Mutational analysis of a minibinder against a bacterial DNA-binding protein

The site on this bacterial DNA-binding protein posed a mixed chemical problem. Aliphatic and aromatic side chains lay among serines, amides and basic residues on a largely helical surface, so a binder had to cover nonpolar groups without stranding polar ones away from water.

Target sequence: MNKLRVVIDTNILVSSILIQSSLPDIAFKAARKNGIILLSDVTSQELQEVLTRSKFDQYISLDIRYQFLTKIKLESEQIFISELIKECRDPKDNKFLEVAVNGNATYIITGDKDLLELHPFRGISILTPRQFLELIGEAQP

Starting sequence of the 68-residue minibinder: QDISKSAKNFLNIFKKFIEDYLKNGIPEEDFEFFLELFKQDWNDLDEKEKKEFKKLMKEMKKKIEEKQ

Here is the predicted structure of the unmutated complex.
Amino acid sequence: MNKLRVVIDTNILVSSILIQSSLPDIAFKAARKNGIILLSDVTSQELQEVLTRSKFDQYISLDIRYQFLTKIKLESEQIFISELIKECRDPKDNKFLEVAVNGNATYIITGDKDLLELHPFRGISILTPRQFLELIGEAQP
Amino acid sequence: QDISKSAKNFLNIFKKFIEDYLKNGIPEEDFEFFLELFKQDWNDLDEKEKKEFKKLMKEMKKKIEEKQ
Repeated sequence: MNKLRVVIDTNILVSSILIQSSLPDIAFKAARKNGIILLSDVTSQELQEVLTRSKFDQYISLDIRYQFLTKIKLESEQIFISELIKECRDPKDNKFLEVAVNGNATYIITGDKDLLELHPFRGISILTPRQFLELIGEAQP
Repeated sequence: QDISKSAKNFLNIFKKFIEDYLKNGIPEEDFEFFLELFKQDWNDLDEKEKKEFKKLMKEMKKKIEEKQ
């Protein structure tokens, strides 16, 4: 049985910890259940930078956010980026394509229209959380 | 077609966030950032659910303005 190799957009991961039982949270948990999440140094650093912003203090304690960061880094596969990708209209989104290509991802989960428009990219499916859940048969009733 | 507990939970959390914004103010940059985080669940609501939520938001905004 082949495990899924999944790249998840930073905002989807942030949504998953902020809003339990949301579509992002369900997709994140399904990706962890059925495969492995891929990170690079760049995407790991971005996730840490975003989640440690003080704007989240009134919603989720900093301690819980650090626990999440530690857990996702331990459970994810760290991908070394050798091939750079310049496909997105917004260059900041290329980092997700780079993780996916260099890490042989099967999926990228994102809400970003610029990324979604590239689907499929080199055999990689680029899907919203809902689309991912429907495709793998984990849709919430 | 019935929407799950997750859709109801999302609507409650989003409603609380909007109440905080209307009462306490949140910097415009932060408000837009938080709205983007909710976008996936919002886009998954059907048109009937979107209408009901918009109606509730209008009623909530009116109640806050009447107390001021």

All structures and outcomes reflected a computational prediction of the interface, and none was measured in a laboratory. Each candidate carried mutations in the parent sequence, meaning the best binder up to that point.

1. Asp2Glu changed a loop residue with no stable target contact, and Asp20Asn a helix 1 residue that grazed target Tyr59. For this pair, predicted binding was higher, and both mutations were kept. Neither new residue made a stable contact, but binder Ser6 and Asn9 gained hydrogen bonds to target Arg130 and the Ser21 backbone, respectively, while binder Asp30 lost its salt bridge to target Lys55. Neither mutation could be credited alone.

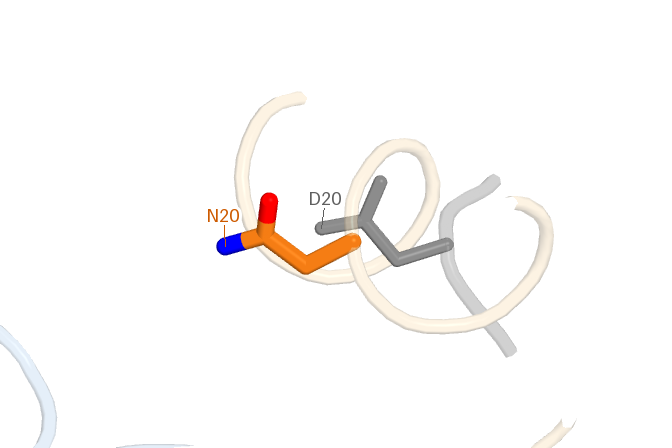
Asp20Asn is shown with the old binder laid onto the new pose, the old side chain gray and the new orange; target residues, blue in close-ups, are too distant to appear. Only one of the repeated predictions is pictured each time, with dashes for its possible hydrogen bonds; the text goes by what most predictions agree on, which may be fewer bonds.

2. Leu37Asp replaced a helix 2 leucine that rested against target Leu18 and hydrogen-bonded through its backbone to target Ser15. When it was introduced, predicted affinity fell sharply, and the parent sequence was retained. No reliable binding arrangement emerged, probably because burying a carboxylate beside nonpolar groups is costly.

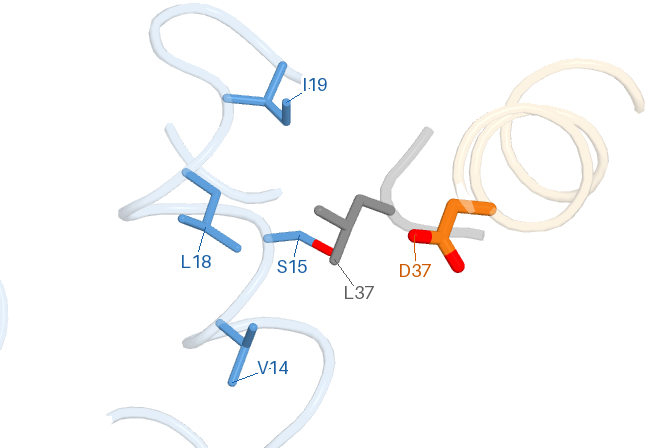
Leu37Asp is overlaid on the earlier pose beside target Val14, Ser15, Leu18 and Ile19.

3. Phe33Leu altered a helix 2 residue lying against target Lys55 and Phe56. Given this mutation, the candidate was expected to fall far short of the parent sequence in binding, and it was dropped. Its placement was uncertain. Leucine is also nonpolar, so the ring's size or flat face probably mattered.

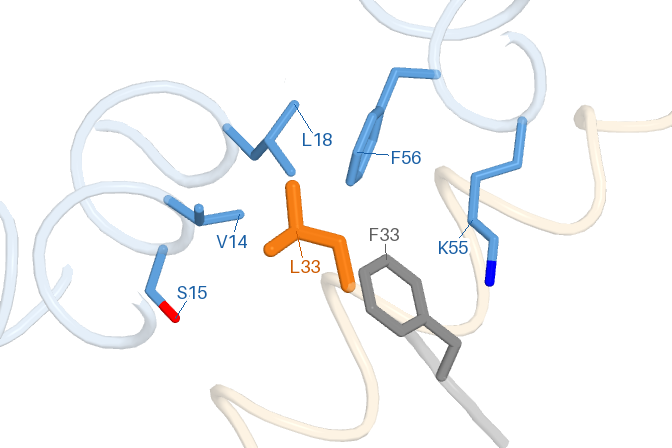
Phe33Leu is overlaid on the earlier pose near target Val14, Leu18, Lys55 and Phe56.

4. Lys5Gln, Asn24Gln and Phe34Tyr were combined. In helix 1, Lys5 had contacted target Pro141 and Asn24 had brushed target Gln58; in helix 2, Phe34 had met target Phe56 and Tyr59. With the binder so modified, predicted affinity fell, and none was kept. The complex was not confidently modelled. A hydroxyl may have fitted poorly among the aromatic rings, but its effect was not isolated.

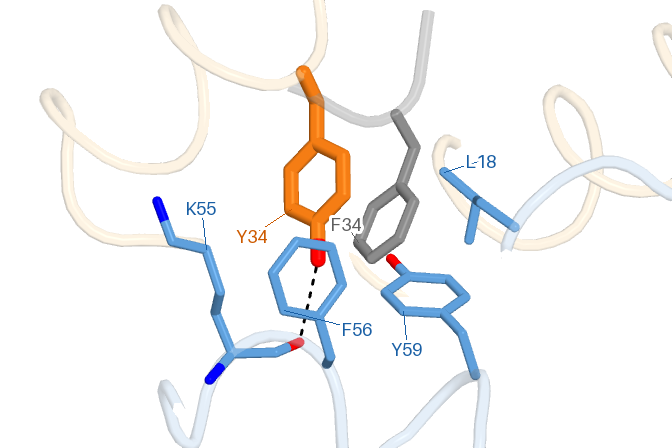
Phe34Tyr is shown with target Leu18, Lys55, Phe56 and Tyr59.

5. Phe33Met, Leu37Ser and Phe38Tyr changed helix 2, where Phe33 had touched target Lys55 and Phe56, Leu37 target Ser15 and Leu18, and Phe38 target Ile19. The candidate showed much poorer predicted binding and was discarded. No dependable pose was found, plausibly because the mutations together eroded the helix's nonpolar face.

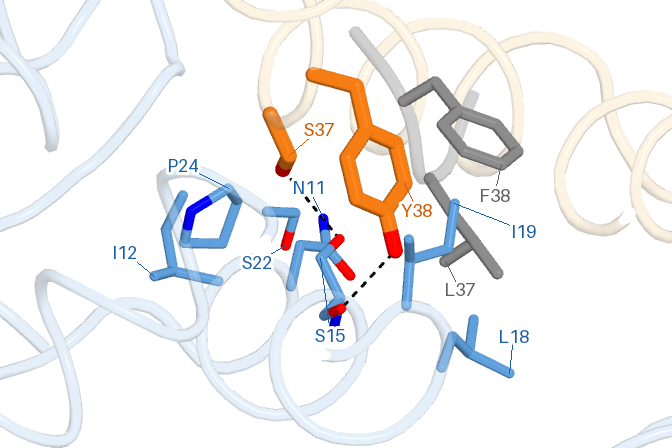
Phe38Tyr and Leu37Ser appear with target residues including Ser15, Leu18 and Ile19.

6. Phe38Tyr alone added a hydroxyl to the ring contacting target Ile19. The expected effect on affinity was strongly detrimental, and the parent sequence stood. The binder could not be placed reliably, suggesting that the hydroxyl lacked room or a polar partner.

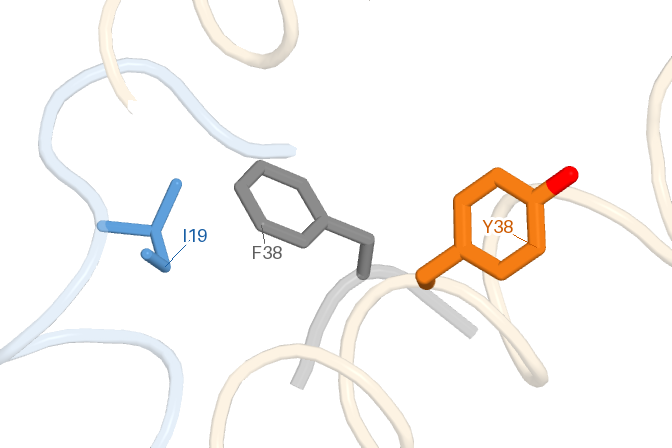
Phe38Tyr is overlaid on the earlier pose beside target Ile19.

7. Phe34Glu replaced the ring that lay against target Phe56 and Tyr59. For this mutation, predicted binding was far lower, and it was rejected. The bound arrangement was uncertain; glutamate probably both removed aromatic packing and brought charge to a nonpolar patch.

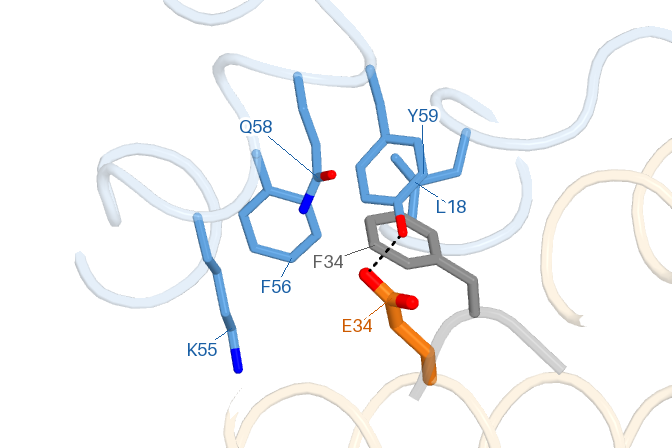
Phe34Glu is shown near target Leu18, Lys55, Phe56 and Tyr59.

8. Ser6Gly removed a helix 1 side chain that hydrogen-bonded to target Arg130 and the Pro141 backbone. When it was introduced, predicted affinity rose, and the mutation was carried forward. The binder shifted, with Gly6 skimming the target loop from Ile19 to Ser22. Binder Lys5 and Phe10 now met target Ser21 and Ile19, respectively, and binder Asn9 switched its hydrogen bond to the target Gln20 backbone. The missing side chain may have allowed a better fit against the loop.

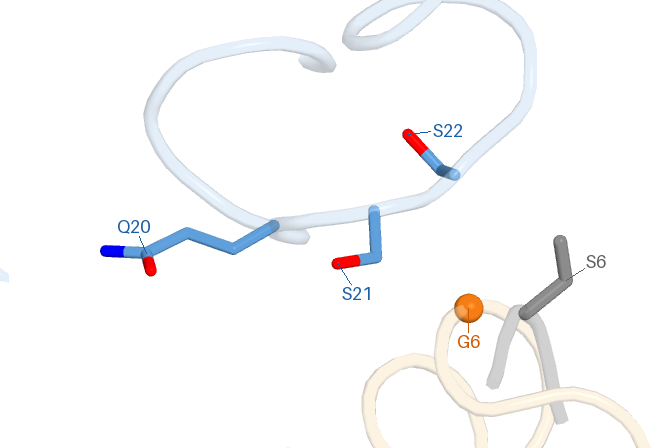
Ser6Gly appears with target Gln20, Ser21 and Ser22, with the old binder laid onto the new pose.

9. Gly6Ala added a methyl group where glycine lightly touched that loop. Given this mutation, the candidate was expected to bind far less well than the parent sequence, so glycine stayed. Alanine grazed only target Ser21 and Ser22. Although alanine generally stabilizes helices, even a methyl may have hindered close approach here.

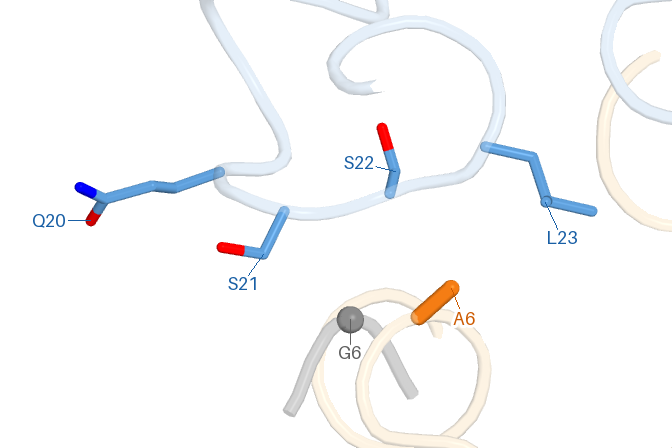
Gly6Ala is shown beside target Gln20, Ser21, Ser22 and Leu23.

10. Ile13Phe enlarged a helix 1 residue that contacted target Leu18. Through this mutation, predicted affinity rose, and the candidate became the parent sequence. The ring reached target Leu18, Ile19 and Tyr59, probably covering the nonpolar patch more fully. Binder Asp44 also gained a hydrogen bond to target Thr128.

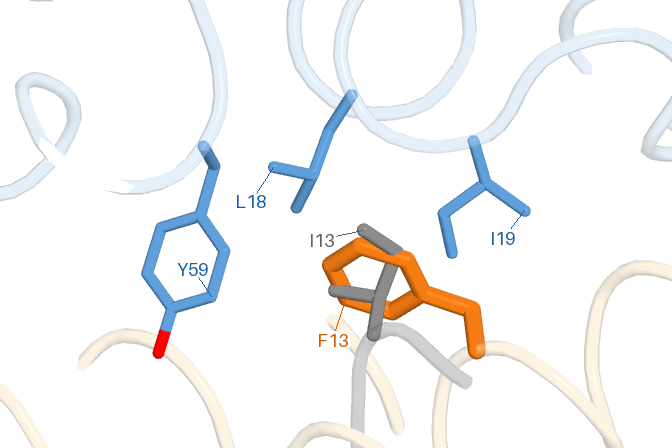
Ile13Phe is shown with target Leu18, Ile19 and Tyr59.

11. Asn20Gly and Phe33Pro were paired. Asn20 had by then formed a hydrogen bond to target Gln58, and Phe33 lay against target Val50, Lys55 and Phe56. The candidate showed much poorer computed binding and was dropped. No trustworthy pose emerged. Both replacements tend to destabilize helices, which may have compounded the loss of the side chains.

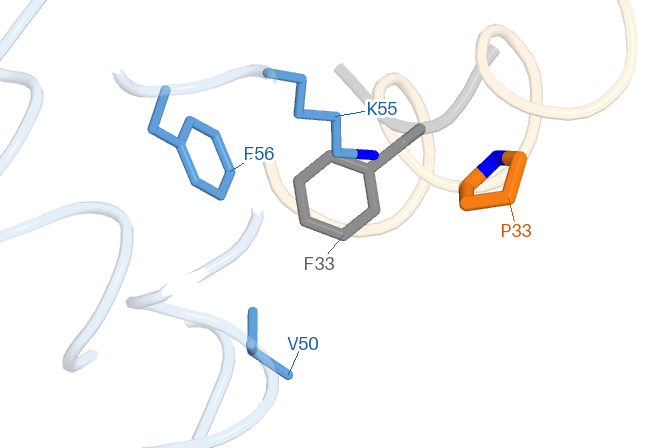
Phe33Pro appears beside target Val50, Lys55 and Phe56.

12. Phe10Arg changed a helix 1 ring that brushed target Ile19, and Phe33Met the ring against target Val50, Lys55 and Phe56. The predicted effect on affinity was severely detrimental, and neither was kept. The binder's position was unresolved. Either the added charge or the lost rings could have been responsible.

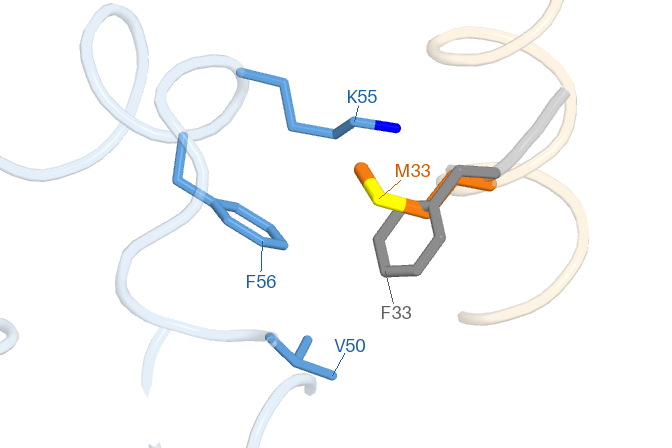
Phe33Met is shown with target Val50, Lys55 and Phe56.

13. Lys5Val and Leu37Gly were made together. Lys5 had grazed target Ser21, while Leu37 had rested on target Asn11, Val14 and Ser15. For this pair, modelled binding was far lower, and the parent sequence remained. Val5 lightly touched target Ser21 and Pro141, whereas Gly37 made no stable contact. Lost leucine packing was the likelier cause, although it was not isolated.

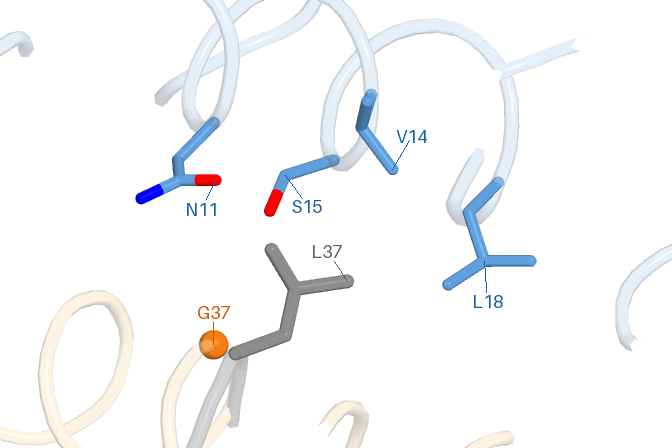
Leu37Gly is shown with target Asn11, Val14, Ser15 and Leu18.

14. Phe10Met replaced a ring in marginal contact with target Ile19. When it was introduced, predicted affinity fell steeply, and it was discarded. Methionine did pack against Ile19, while binder Phe17 lost contact with target Tyr59. The contacts did not readily explain the size of the loss; the ring may have supported the binder's own fold.

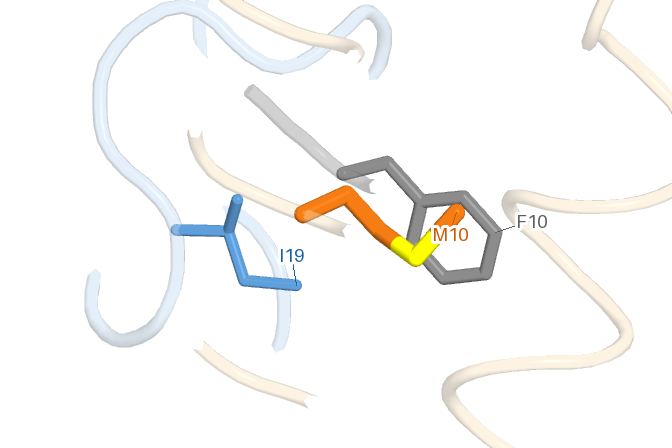
Phe10Met appears beside target Ile19.

15. Phe17Val shortened a helix 1 residue lying against target Tyr59. Given this mutation, binding was expected to fall far below that of the parent sequence, which was retained. Valine still contacted Tyr59, but binder Phe34 lost its packing with target Leu18. A smaller, β-branched residue may have disturbed the helix or its neighbors.

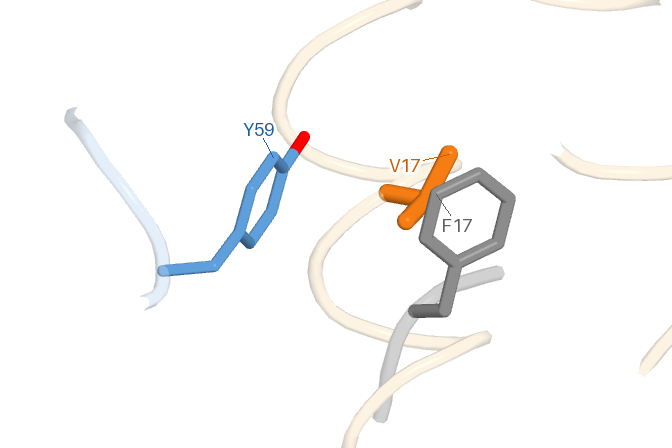
Phe17Val is shown beside target Tyr59.

16. Lys5His, Phe13Tyr and Leu37Met were combined. Lys5 had brushed target Ser21, Phe13 had covered target Leu18, Ile19 and Tyr59, and Leu37 had met target Asn11, Val14 and Ser15. The candidate showed far poorer predicted binding and was rejected. No reliable complex was obtained. The added hydroxyl or the flexible methionine may have upset packing, but the mutations could not be separated.

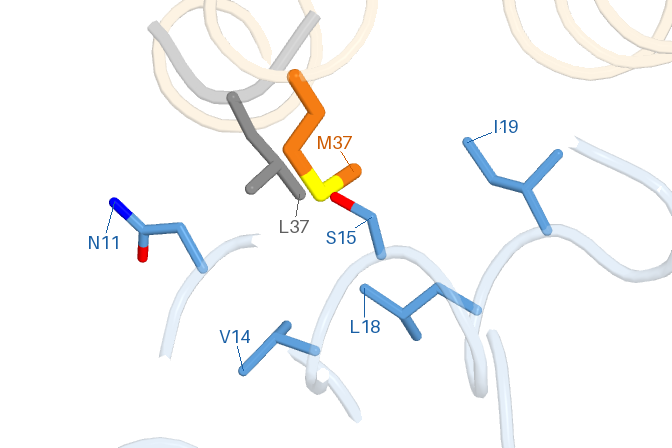
Leu37Met appears near target Asn11, Val14, Ser15 and Leu18.

17. Lys5Gln, Asp41Met and Glu47Pro each changed a different helix. Lys5 had grazed target Ser21, Asp41 in helix 2 had hydrogen-bonded to target Ser15, and Glu47 in helix 3 had no stable contact. Through these mutations, predicted affinity rose, and all were kept. Met41 settled against target Ile19 and Pro24, while Gln5 and Pro47 made no lasting contact. Extended nonpolar packing was a plausible reason, but Asp41Met was never tested alone.

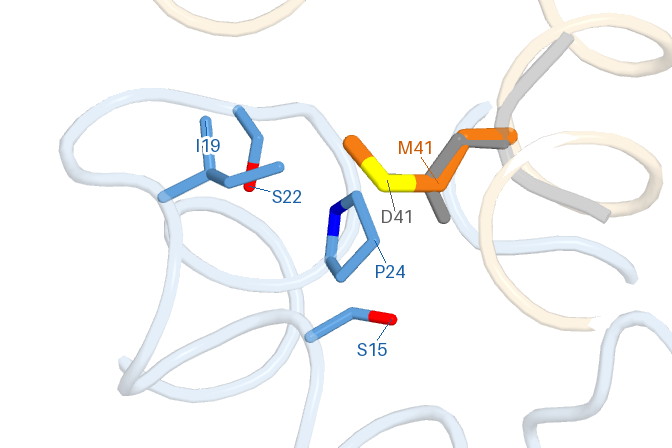
Asp41Met is shown with target Ser15, Ile19, Ser22 and Pro24.

Candidate 17 was the best overall, with a confidently modelled interface and far better predicted binding than the start. It carried Asp2Glu, Lys5Gln, Ser6Gly, Ile13Phe, Asp20Asn, Asp41Met and Glu47Pro.

Final sequence: QEISQGAKNFLNFFKKFIENYLKNGIPEEDFEFFLELFKQMWNDLDPKEKKEFKKLMKEMKKKIEEKQ

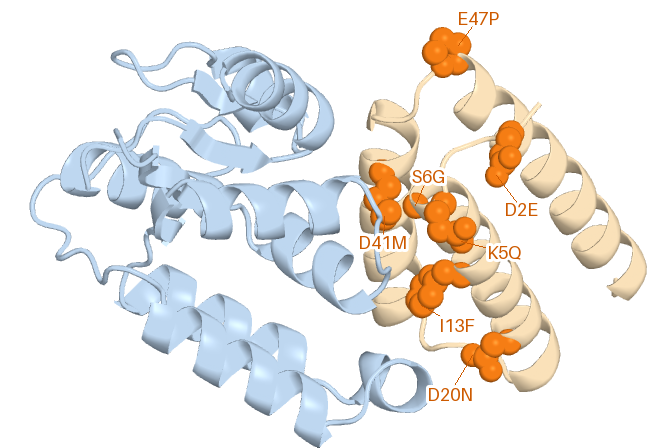
The final complex is shown with the target pale blue, the binder pale orange and the side chains that differ from the start as orange spheres.

The predictions favored a nonpolar center, with phenylalanines at binder positions 13, 33 and 34 covering target Val14, Leu18, Ile19, Val50, Lys55, Phe56 and Tyr59. They also favored leucine at 37, glycine at 6 near the target loop and, less certainly, methionine at 41. Phenylalanine was preferred at binder positions 10, 17 and 38, although the last two made no stable target contact in the final model.

Polar residues lined the rim, though their individual contributions were untested. Binder Asn9, Asn20 and Asp44 hydrogen-bonded to the target's Gln20 backbone, Gln58 and Thr128, respectively, and binder Asp30 and Glu49 formed salt bridges with target Lys55 and Arg130. The predictions favored keeping charge out of the center, and disfavored acids at binder positions 34 and 37, a hydroxyl on ring 38, smaller replacements for the phenylalanines, and even a small side chain at position 6.